# Editing a minibinder against V-type proton ATPase subunit E

The target is V-type proton ATPase subunit E from Thermoanaerobacter pseudethanolicus.

Target sequence: MQGIAKIKEKIFEEATEQKNRIIEKAKKEAAEILEKARKQAVQLEAEAEKKAKKVAREEKRKILSIAELEERKRYLEAKQALINEAFVRAENKLLNLEPEKYRDLVYRMILAAAVDGNEEIIVSEADKEKITPELLERVNEALKKQGKAGNIRFSGEKRAIKGGFILKSATVEINCTFDYLLKVQREELETEVARILFEE

Starting binder: SDEGLTGPERRRRKLDEVASEGNLSDRVDYIVRLFPILPLRRLRRLRNRARGEPYDDSADDAAIERVHRESRAIFRAKRAARQ

Here is the predicted structure of the unmutated complex.
Amino acid sequence: MQGIAKIKEKIFEEATEQKNRIIEKAKKEAAEILEKARKQAVQLEAEAEKKAKKVAREEKRKILSIAELEERKRYLEAKQALINEAFVRAENKLLNLEPEKYRDLVYRMILAAAVDGNEEIIVSEADKEKITPELLERVNEALKKQGKAGNIRFSGEKRAIKGGFILKSATVEINCTFDYLLKVQREELETEVARILFEE
Amino acid sequence: SDEGLTGPERRRRKLDEVASEGNLSDRVDYIVRLFPILPLRRLRRLRNRARGEPYDDSADDAAIERVHRESRAIFRAKRAARQ
Repeated sequence: MQGIAKIKEKIFEEATEQKNRIIEKAKKEAAEILEKARKQAVQLEAEAEKKAKKVAREEKRKILSIAELEERKRYLEAKQALINEAFVRAENKLLNLEPEKYRDLVYRMILAAAVDGNEEIIVSEADKEKITPELLERVNEALKKQGKAGNIRFSGEKRAIKGGFILKSATVEINCTFDYLLKVQREELETEVARILFEE
Repeated sequence: SDEGLTGPERRRRKLDEVASEGNLSDRVDYIVRLFPILPLRRLRRLRNRARGEPYDDSADDAAIERVHRESRAIFRAKRAARQ
């Protein structure tokens, strides 16, 4: 019976060693799976953070670009509003000139605008106290000295004019109203007025 | 001073300066001084081109340049006095 006890002991030892090898292999495989999963998680997190930063930078750039365009538009609008105000005030100063200065202005304007001296002048009802027949006599005398007809006369035609006049002939009208001439002046001078107002 | 200002901050500062009543009034006077010489010169040039006629506007040009020179001198003198 001596050999039976030794045989049992060897069988138990071999089963225990095989059990331990199976458990150790399973532990190694589990550790490898966990380590691979950990490395993948770190990589995915890094990639997600990099993508999130890129998206954030692109969105910030878009927001800033839109804000810059909107600020430029508001600046141009405000600049135009101040230029408009300057021209409105200039028109009001011309309309509110003392009667003698108003007549001197109109005198110079007719002499500069008349073509042949046969034009009719259209004035507003409000200006008939300032633009007088005596003024036209002075104009016509000056036109004759220039070698022109000297036959400017009042038109019976009525038009809505705040200040200034219109010269009319059979073929052409010359608009010398203050608002129209200031519009012409603004177009001629647009860059220079902006430079003076904004010292550009 | 404009040192360190962004483009928008500089533009805002300029709007505030121009909007002051003294600065705006001076620029209004400049517009009035050019009236009616400048717009009438423009209209005569257009008419003469349409007719193919030459026009000597050298006297008008000299008068306009004098207004520009005088107005700029006034603006500079007033700016210097404020500083």

Every structure and binding outcome here is computed, not measured.

## Round 1: R11Y + R72N + R79N

R11Y + R72N + R79N produces looser predicted binding than the starting design, our first parent. In binder helix 1, Arg11 forms a salt bridge with target Glu71, whereas Tyr11 touches that residue and hydrogen-bonds to target Arg72. In helix 3, the binder's own Arg72 and Arg79 give up salt bridges to target Glu192 and Glu199. Lost charge pairing is a plausible cost, though no single edit can be blamed. The parent stays.

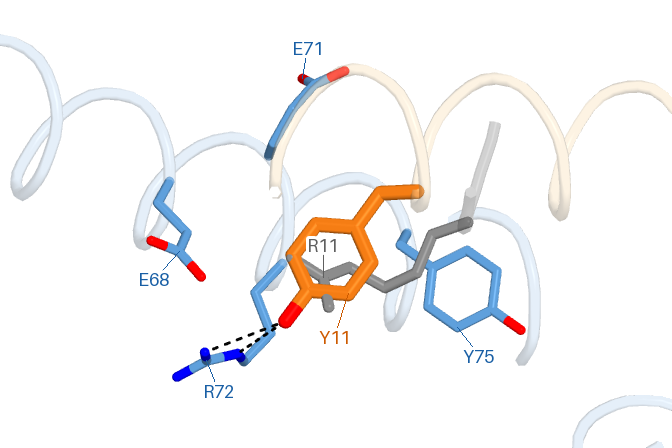
R11Y beside target Glu68, Glu71, Arg72 and Tyr75, with the old side chain in gray, the new one in orange and target residues in blue. In every panel, a dashed line is a polar contact in that particular model; the text goes by what most predictions agree on, which may be fewer bonds.

## Round 2: L46R

L46R, applied to the parent, is predicted to yield a slightly looser binder. Leu46, in binder helix 2, has no lasting contact with the target, while arginine reaches target Ile174. Elsewhere, binder Leu15 and Val18 lose touch with target Phe198 and Leu197, respectively. Those distant losses may outweigh the gain, but the local contacts don't explain the dip. The edit is dropped.

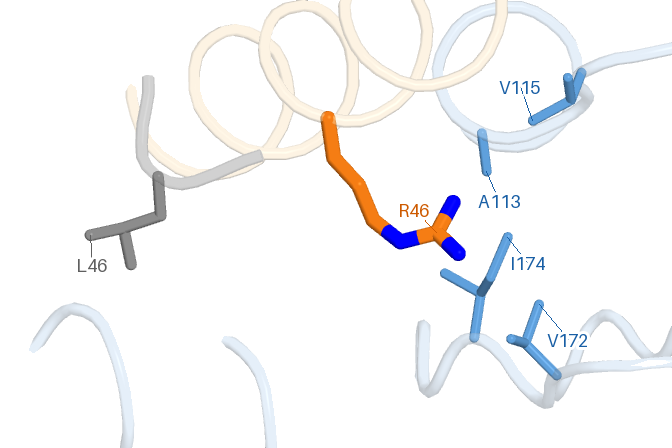
L46R near target Ala113, Val115, Val172 and Ile174, with the old binder laid onto the new pose.

## Round 3: E21D + Y30F + L38F

There is reason to expect that E21D + Y30F + L38F makes binding weaker. These helix 2 positions all keep their partners. Binder Asp21 still pairs with target Arg89, Phe30 adds target Glu192 and Val193 to its Ile196 contact, and Phe38 stays against target Gln185, Glu188 and Leu189.

However, binder Arg41 and Arg79 lose their salt bridges to target Glu188 and Glu199. The bulkier ring at 38 might disturb its neighbors, though it is not tested alone. None of the edits is kept.

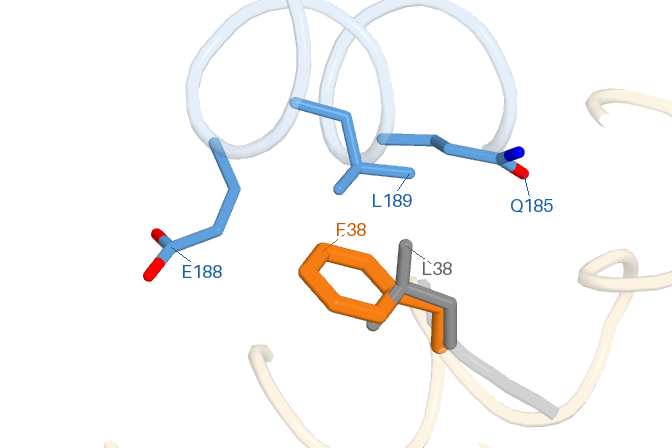
L38F with target Gln185, Glu188 and Leu189.

## Round 4: L38I

The predicted effect of L38I on binding, judged against the parent, is neutral. Isoleucine lies against target Gln185, Glu188 and Leu189 just as leucine does. Both side chains are hydrophobic and equal in size, so this spot seems to tolerate moving the branch closer to the backbone. The parent keeps Leu38.

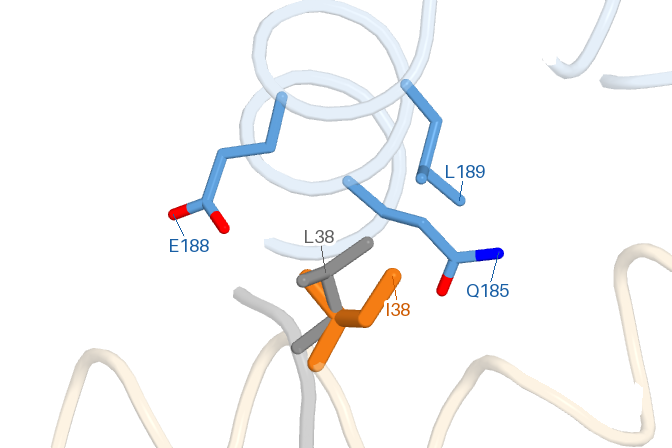
L38I with target Gln185, Glu188 and Leu189.

## Round 5: E21D + L40V + L43Q

Next is E21D + L40V + L43Q, probably indistinguishable from the parent in predicted binding. Along binder helix 2, the shorter Asp21 loses the salt bridge to target Arg89, while Val40 keeps target Leu181 and adds Ala112 and Ala113. Binder Gln43 trades leucine's contact with target Tyr180 and Val184 for a hydrogen bond to the backbone of target Asn175. Gains and losses may cancel, and the parent is unchanged.

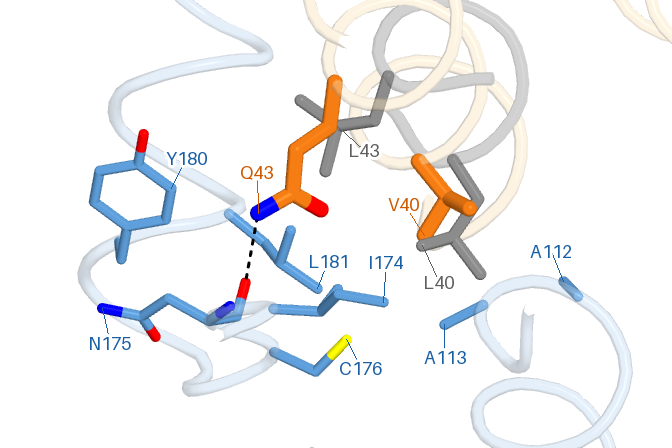
L40V + L43Q among target Ala112, Ala113, Ile174, Asn175, Cys176, Tyr180 and Leu181.

## Round 6: L15M

With L15M, the modelled binder appears to hold the target just as tightly. Leu15, in binder helix 1, rests against target Tyr75, Ala78 and Phe198. The longer, flexible methionine keeps these and reaches target Lys79 and Leu82, while binder Arg41 loses its salt bridge to target Glu188. Leucine may already cover this patch well enough, and it stays.

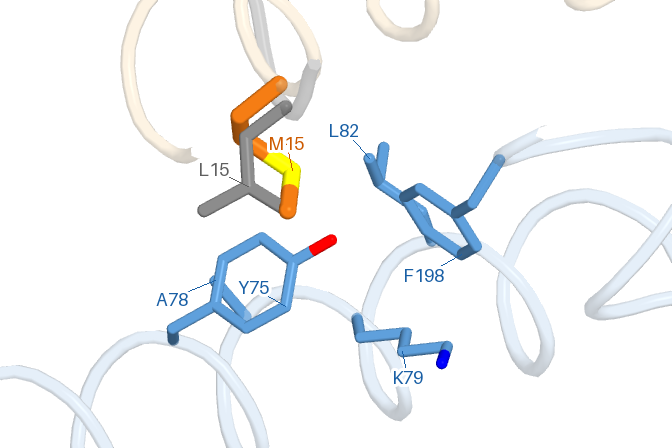
L15M with target Tyr75, Ala78, Lys79, Leu82 and Phe198.

## Round 7: D29I

D29I, compared with the parent, produces looser computed binding. Asp29, in binder helix 2, forms a salt bridge with target Lys93, which isoleucine only grazes. A hydrocarbon side chain cannot balance lysine's positive charge, so the lost pairing is a likely cause. Binder Pro36 also slips away from target Leu105 and Met109. The aspartate is retained.

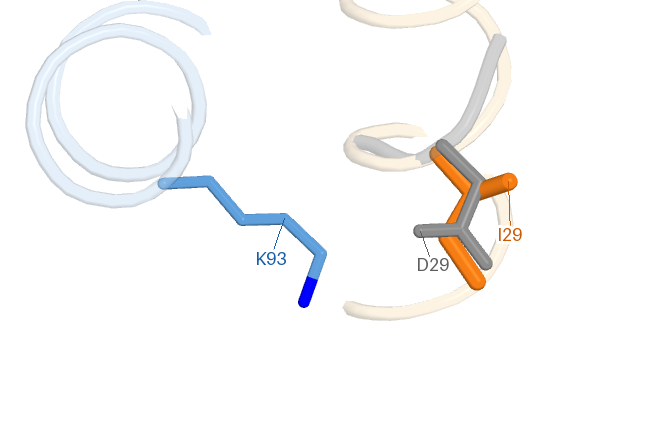
D29I beside target Lys93.

## Round 8: R27Y

R27Y, applied to this binder, yields a tighter predicted complex. Arg27, in binder helix 2, touches target Ile196 and Leu197, hydrogen-bonds to the Ile196 backbone and pairs with target Glu199. Tyrosine instead lies against target Ala86, Val193 and Leu197. Farther along the helix, binder Leu40 and Leu43 gain contact with target Ala112.

A ring with a polar tip may suit this border between hydrophobic and charged surface, although the distant shifts could matter too. The R27Y design becomes the parent.

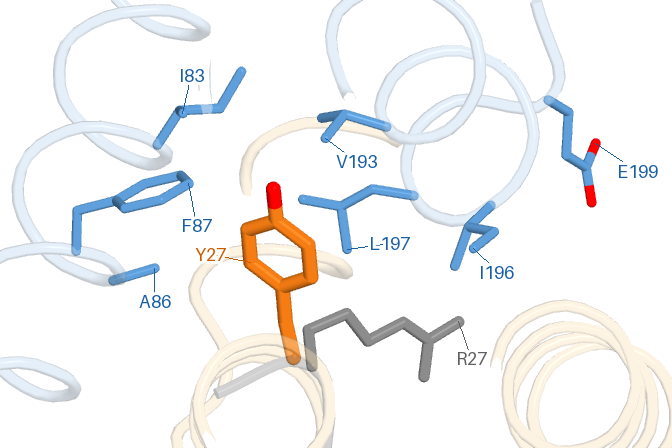
R27Y among target Ile83, Ala86, Phe87, Val193, Ile196, Leu197 and Glu199.

## Round 9: K14F

There is reason to expect that K14F makes binding slightly weaker. In this parent, Lys14 of helix 1 touches target Phe198 and forms a salt bridge with target Glu199. Phenylalanine gives up the charge and settles against target Tyr75, Leu197 and Phe198, while binder Val18 loses hold of the same leucine and phenylalanine. The ring may simply displace a neighbor's packing in this setting. The edit is set aside.

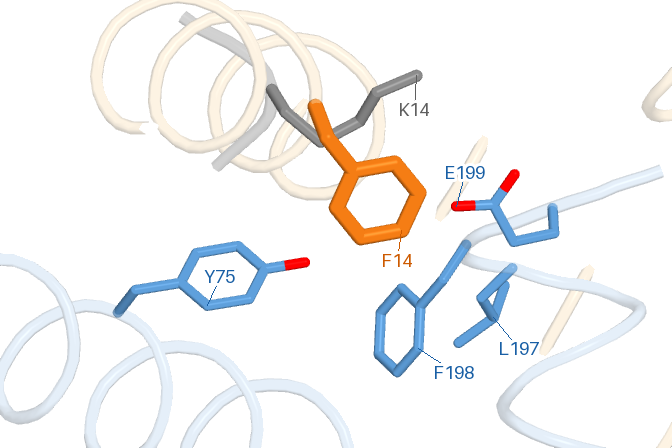
K14F with target Tyr75, Leu197, Phe198 and Glu199.

## Round 10: L38V + R44W + R47V

The computed effect of L38V + R44W + R47V on binding is neutral. In binder helix 2, Val38 keeps leucine's partners, and Trp44 extends arginine's contact with target Ala112 along to Val115, hydrogen-bonding to the Ala112 backbone. Binder Val47 leaves the interface, losing a hydrogen bond to the backbone of target Leu111 but also removing a positive charge near target Lys148. These changes may offset each other, and none is carried forward.

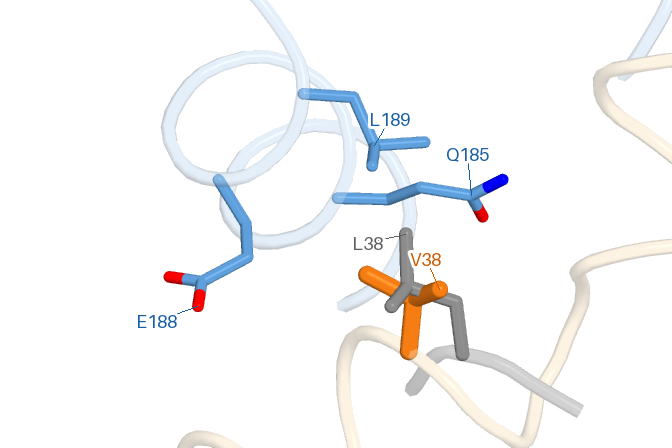
L38V with target Gln185, Glu188 and Leu189.

## Round 11: R12W

Next is R12W, probably a little tighter than the parent by prediction. Arg12, in binder helix 1, has no settled partner on the target. Tryptophan hydrogen-bonds to target Glu71 and lies across target Arg74, Tyr75 and Ala78. Its broad ring can cover a helix surface while its NH donates a hydrogen bond, which plausibly puts an idle position to work. This design becomes the parent.

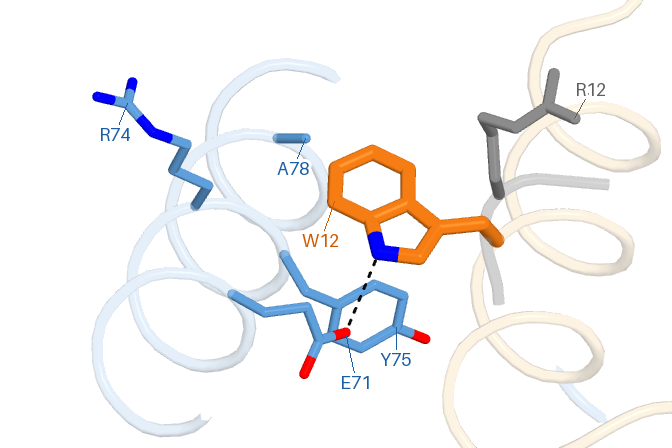
R12W with target Glu71, Arg74, Tyr75 and Ala78.

## Round 12: K14F + Y27R

With K14F + Y27R, the modelled binder appears to hold the target slightly more tightly. Binder Phe14 keeps lysine's contact with target Phe198 and adds Glu199. The restored Arg27 leaves target Ala86 and Val193, but hydrogen-bonds to the backbone of target Leu197 and pairs with target Glu199.

Earlier rounds favor neither edit alone, so context seems to matter. One possibility is that binder Lys14, which has no salt bridge in this parent, is now cheaper to replace, while arginine supplies the pairing. Both edits are carried forward.

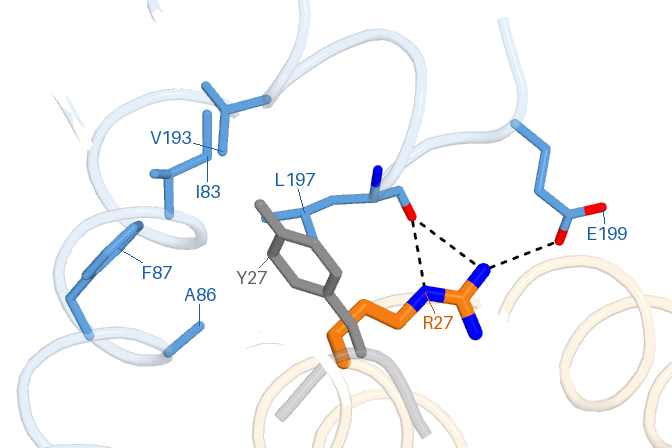
Y27R among target Ile83, Ala86, Phe87, Val193, Leu197 and Glu199.

## Round 13: W12R + E53L

W12R + E53L, compared with the parent, produces looser predicted binding. Binder Arg12 only brushes target Glu71, losing tryptophan's hydrogen bond and its cover of target Arg74, Tyr75 and Ala78. In a binder loop, Glu53 pairs with target Lys148, which leucine cannot do. The result agrees with the earlier gain from tryptophan, but either loss could contribute. The parent stays.

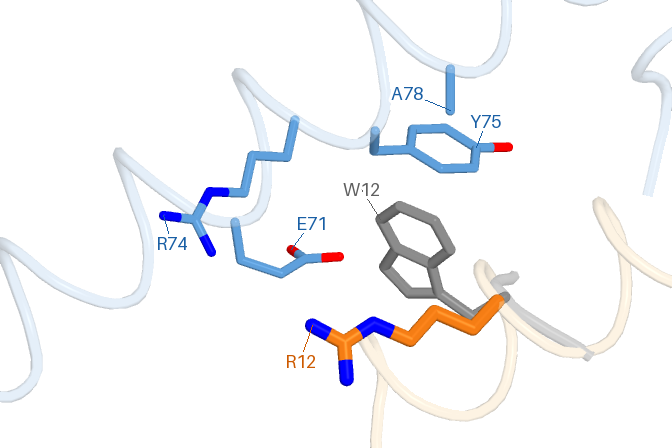
W12R with target Glu71, Arg74, Tyr75 and Ala78.

## Round 14: P39S

P39S is predicted to yield a binder equivalent to the parent. Pro39, in binder helix 2, sits against target Leu181 and Gln185, whereas serine hydrogen-bonds to that glutamine. This looks like an even exchange of a little packing for a polar contact. The parent keeps its proline.

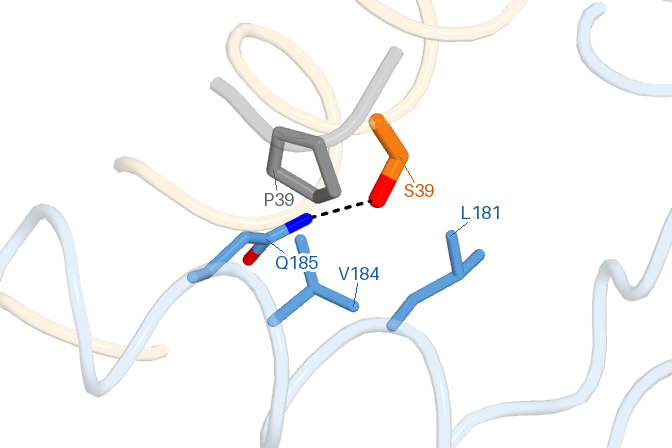
P39S with target Leu181, Val184 and Gln185.

## Round 15: R27F

There is reason to expect that R27F makes binding weaker. Binder Arg27 surrenders its hydrogen bond to the backbone of target Leu197 and its salt bridge with target Glu199. Phenylalanine touches target Ala86, Val193 and Leu197, just as tyrosine does in round 8, so that packing alone cannot explain both results. The missing hydroxyl may matter, or the binder's Trp12 and Phe14 may change what fits here. Arginine stays.

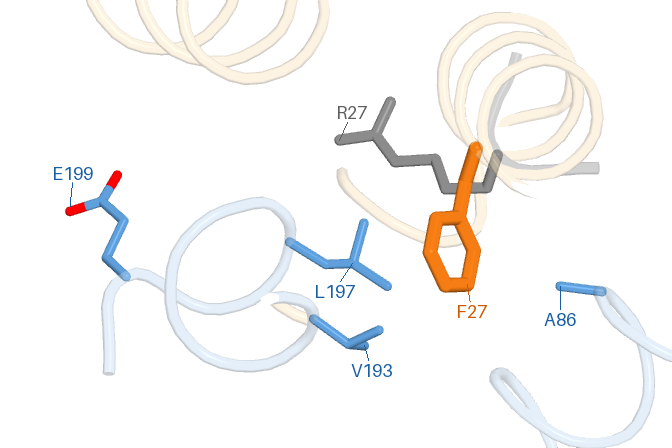
R27F with target Ala86, Val193, Leu197 and Glu199.

## Round 16: Y30F + P36Q + R47Q

The predicted effect of Y30F + P36Q + R47Q on binding is neutral. In binder helix 2, Phe30 keeps target Ile196 but loses Leu197, and Gln36 trades proline's contact with target Arg108 for Leu94 and Leu105. Binder Gln47 keeps arginine's hydrogen bond to the target backbone at Leu111 and adds others at Ala112 and Ala114. Lost packing may balance the new bonds. The parent is unchanged.

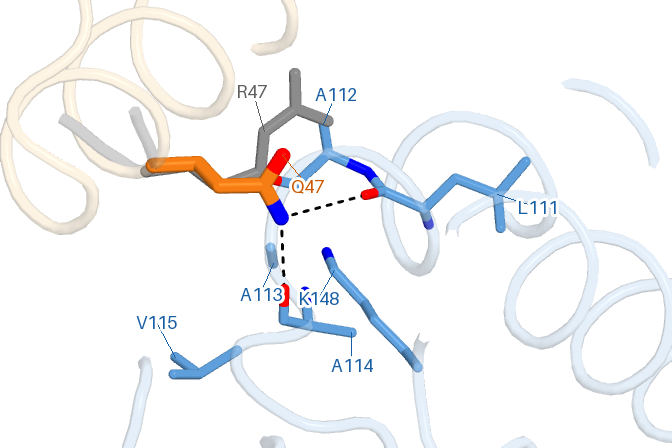
R47Q with target Leu111, Ala112, Ala113, Ala114, Val115 and Lys148.

## Round 17: P36Q + L38I + P39S

Next is P36Q + L38I + P39S, probably tighter than the parent in predicted binding. Binder Gln36 turns proline's contact with target Arg108 into a hydrogen bond and touches target Leu105. Ile38 keeps only target Leu189 among leucine's partners, and Ser39 swaps proline's packing for a hydrogen bond to target Gln185. Binder Ser25 also gains hydrogen bonds to target Lys93.

L38I and P39S are each neutral alone in earlier predictions, and P36Q appears in a neutral combination, so the credit belongs to the set. Proline lacks the backbone NH that a helix normally uses, and replacing both prolines may let helix 2 settle better. All three edits are kept.

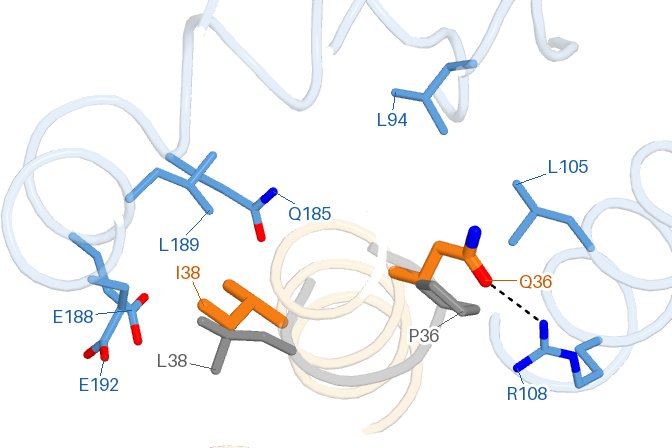
L38I + P36Q among target Leu94, Leu105, Arg108, Gln185, Glu188, Leu189 and Glu192.

## The result: R12W + K14F + P36Q + L38I + P39S

The round 17 design is the best overall, with a confidently modelled interface and far better predicted binding than the start.

Final binder: SDEGLTGPERRWRFLDEVASEGNLSDRVDYIVRLFQIISLRRLRRLRNRARGEPYDDSADDAAIERVHRESRAIFRAKRAARQ

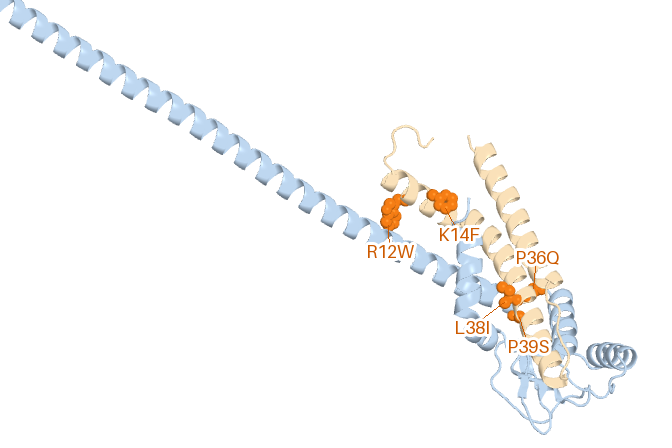
The final complex, with the target in pale blue, the binder in pale orange and side chains that differ from the start as orange spheres.

## What this target wants from a binder

The predictions favor hydrophobic cover along the target's helices. In binder helix 1, that means tryptophan at 12 and leucine or methionine at 15, over target Tyr75 and Ala78. In helix 2, Val28, Ile31, Val32 and Phe35 meet a surface that includes target Ala90, Leu94, Phe178 and Leu197, though no edit tests them. Binder position 38 accepts a modest aliphatic side chain against target Leu189.

Around that core, the predictions favor matched polar partners: binder Asp29 for target Lys93, and binder Gln36 and Ser39, introduced together with Ile38, for target Arg108 and Gln185. Binder positions 14 and 27 are best judged together, since tyrosine at 27 is favored alongside Lys14, while Phe14 with Arg27 does slightly better in the Trp12 background.

The predictions discourage purely hydrophobic replacements for binder Asp29 or Arg27, and sets of edits that strip salt bridges from the target's glutamates. They also give little reason to chase extra contacts for their own sake, because a side chain that reaches farther often comes with losses elsewhere.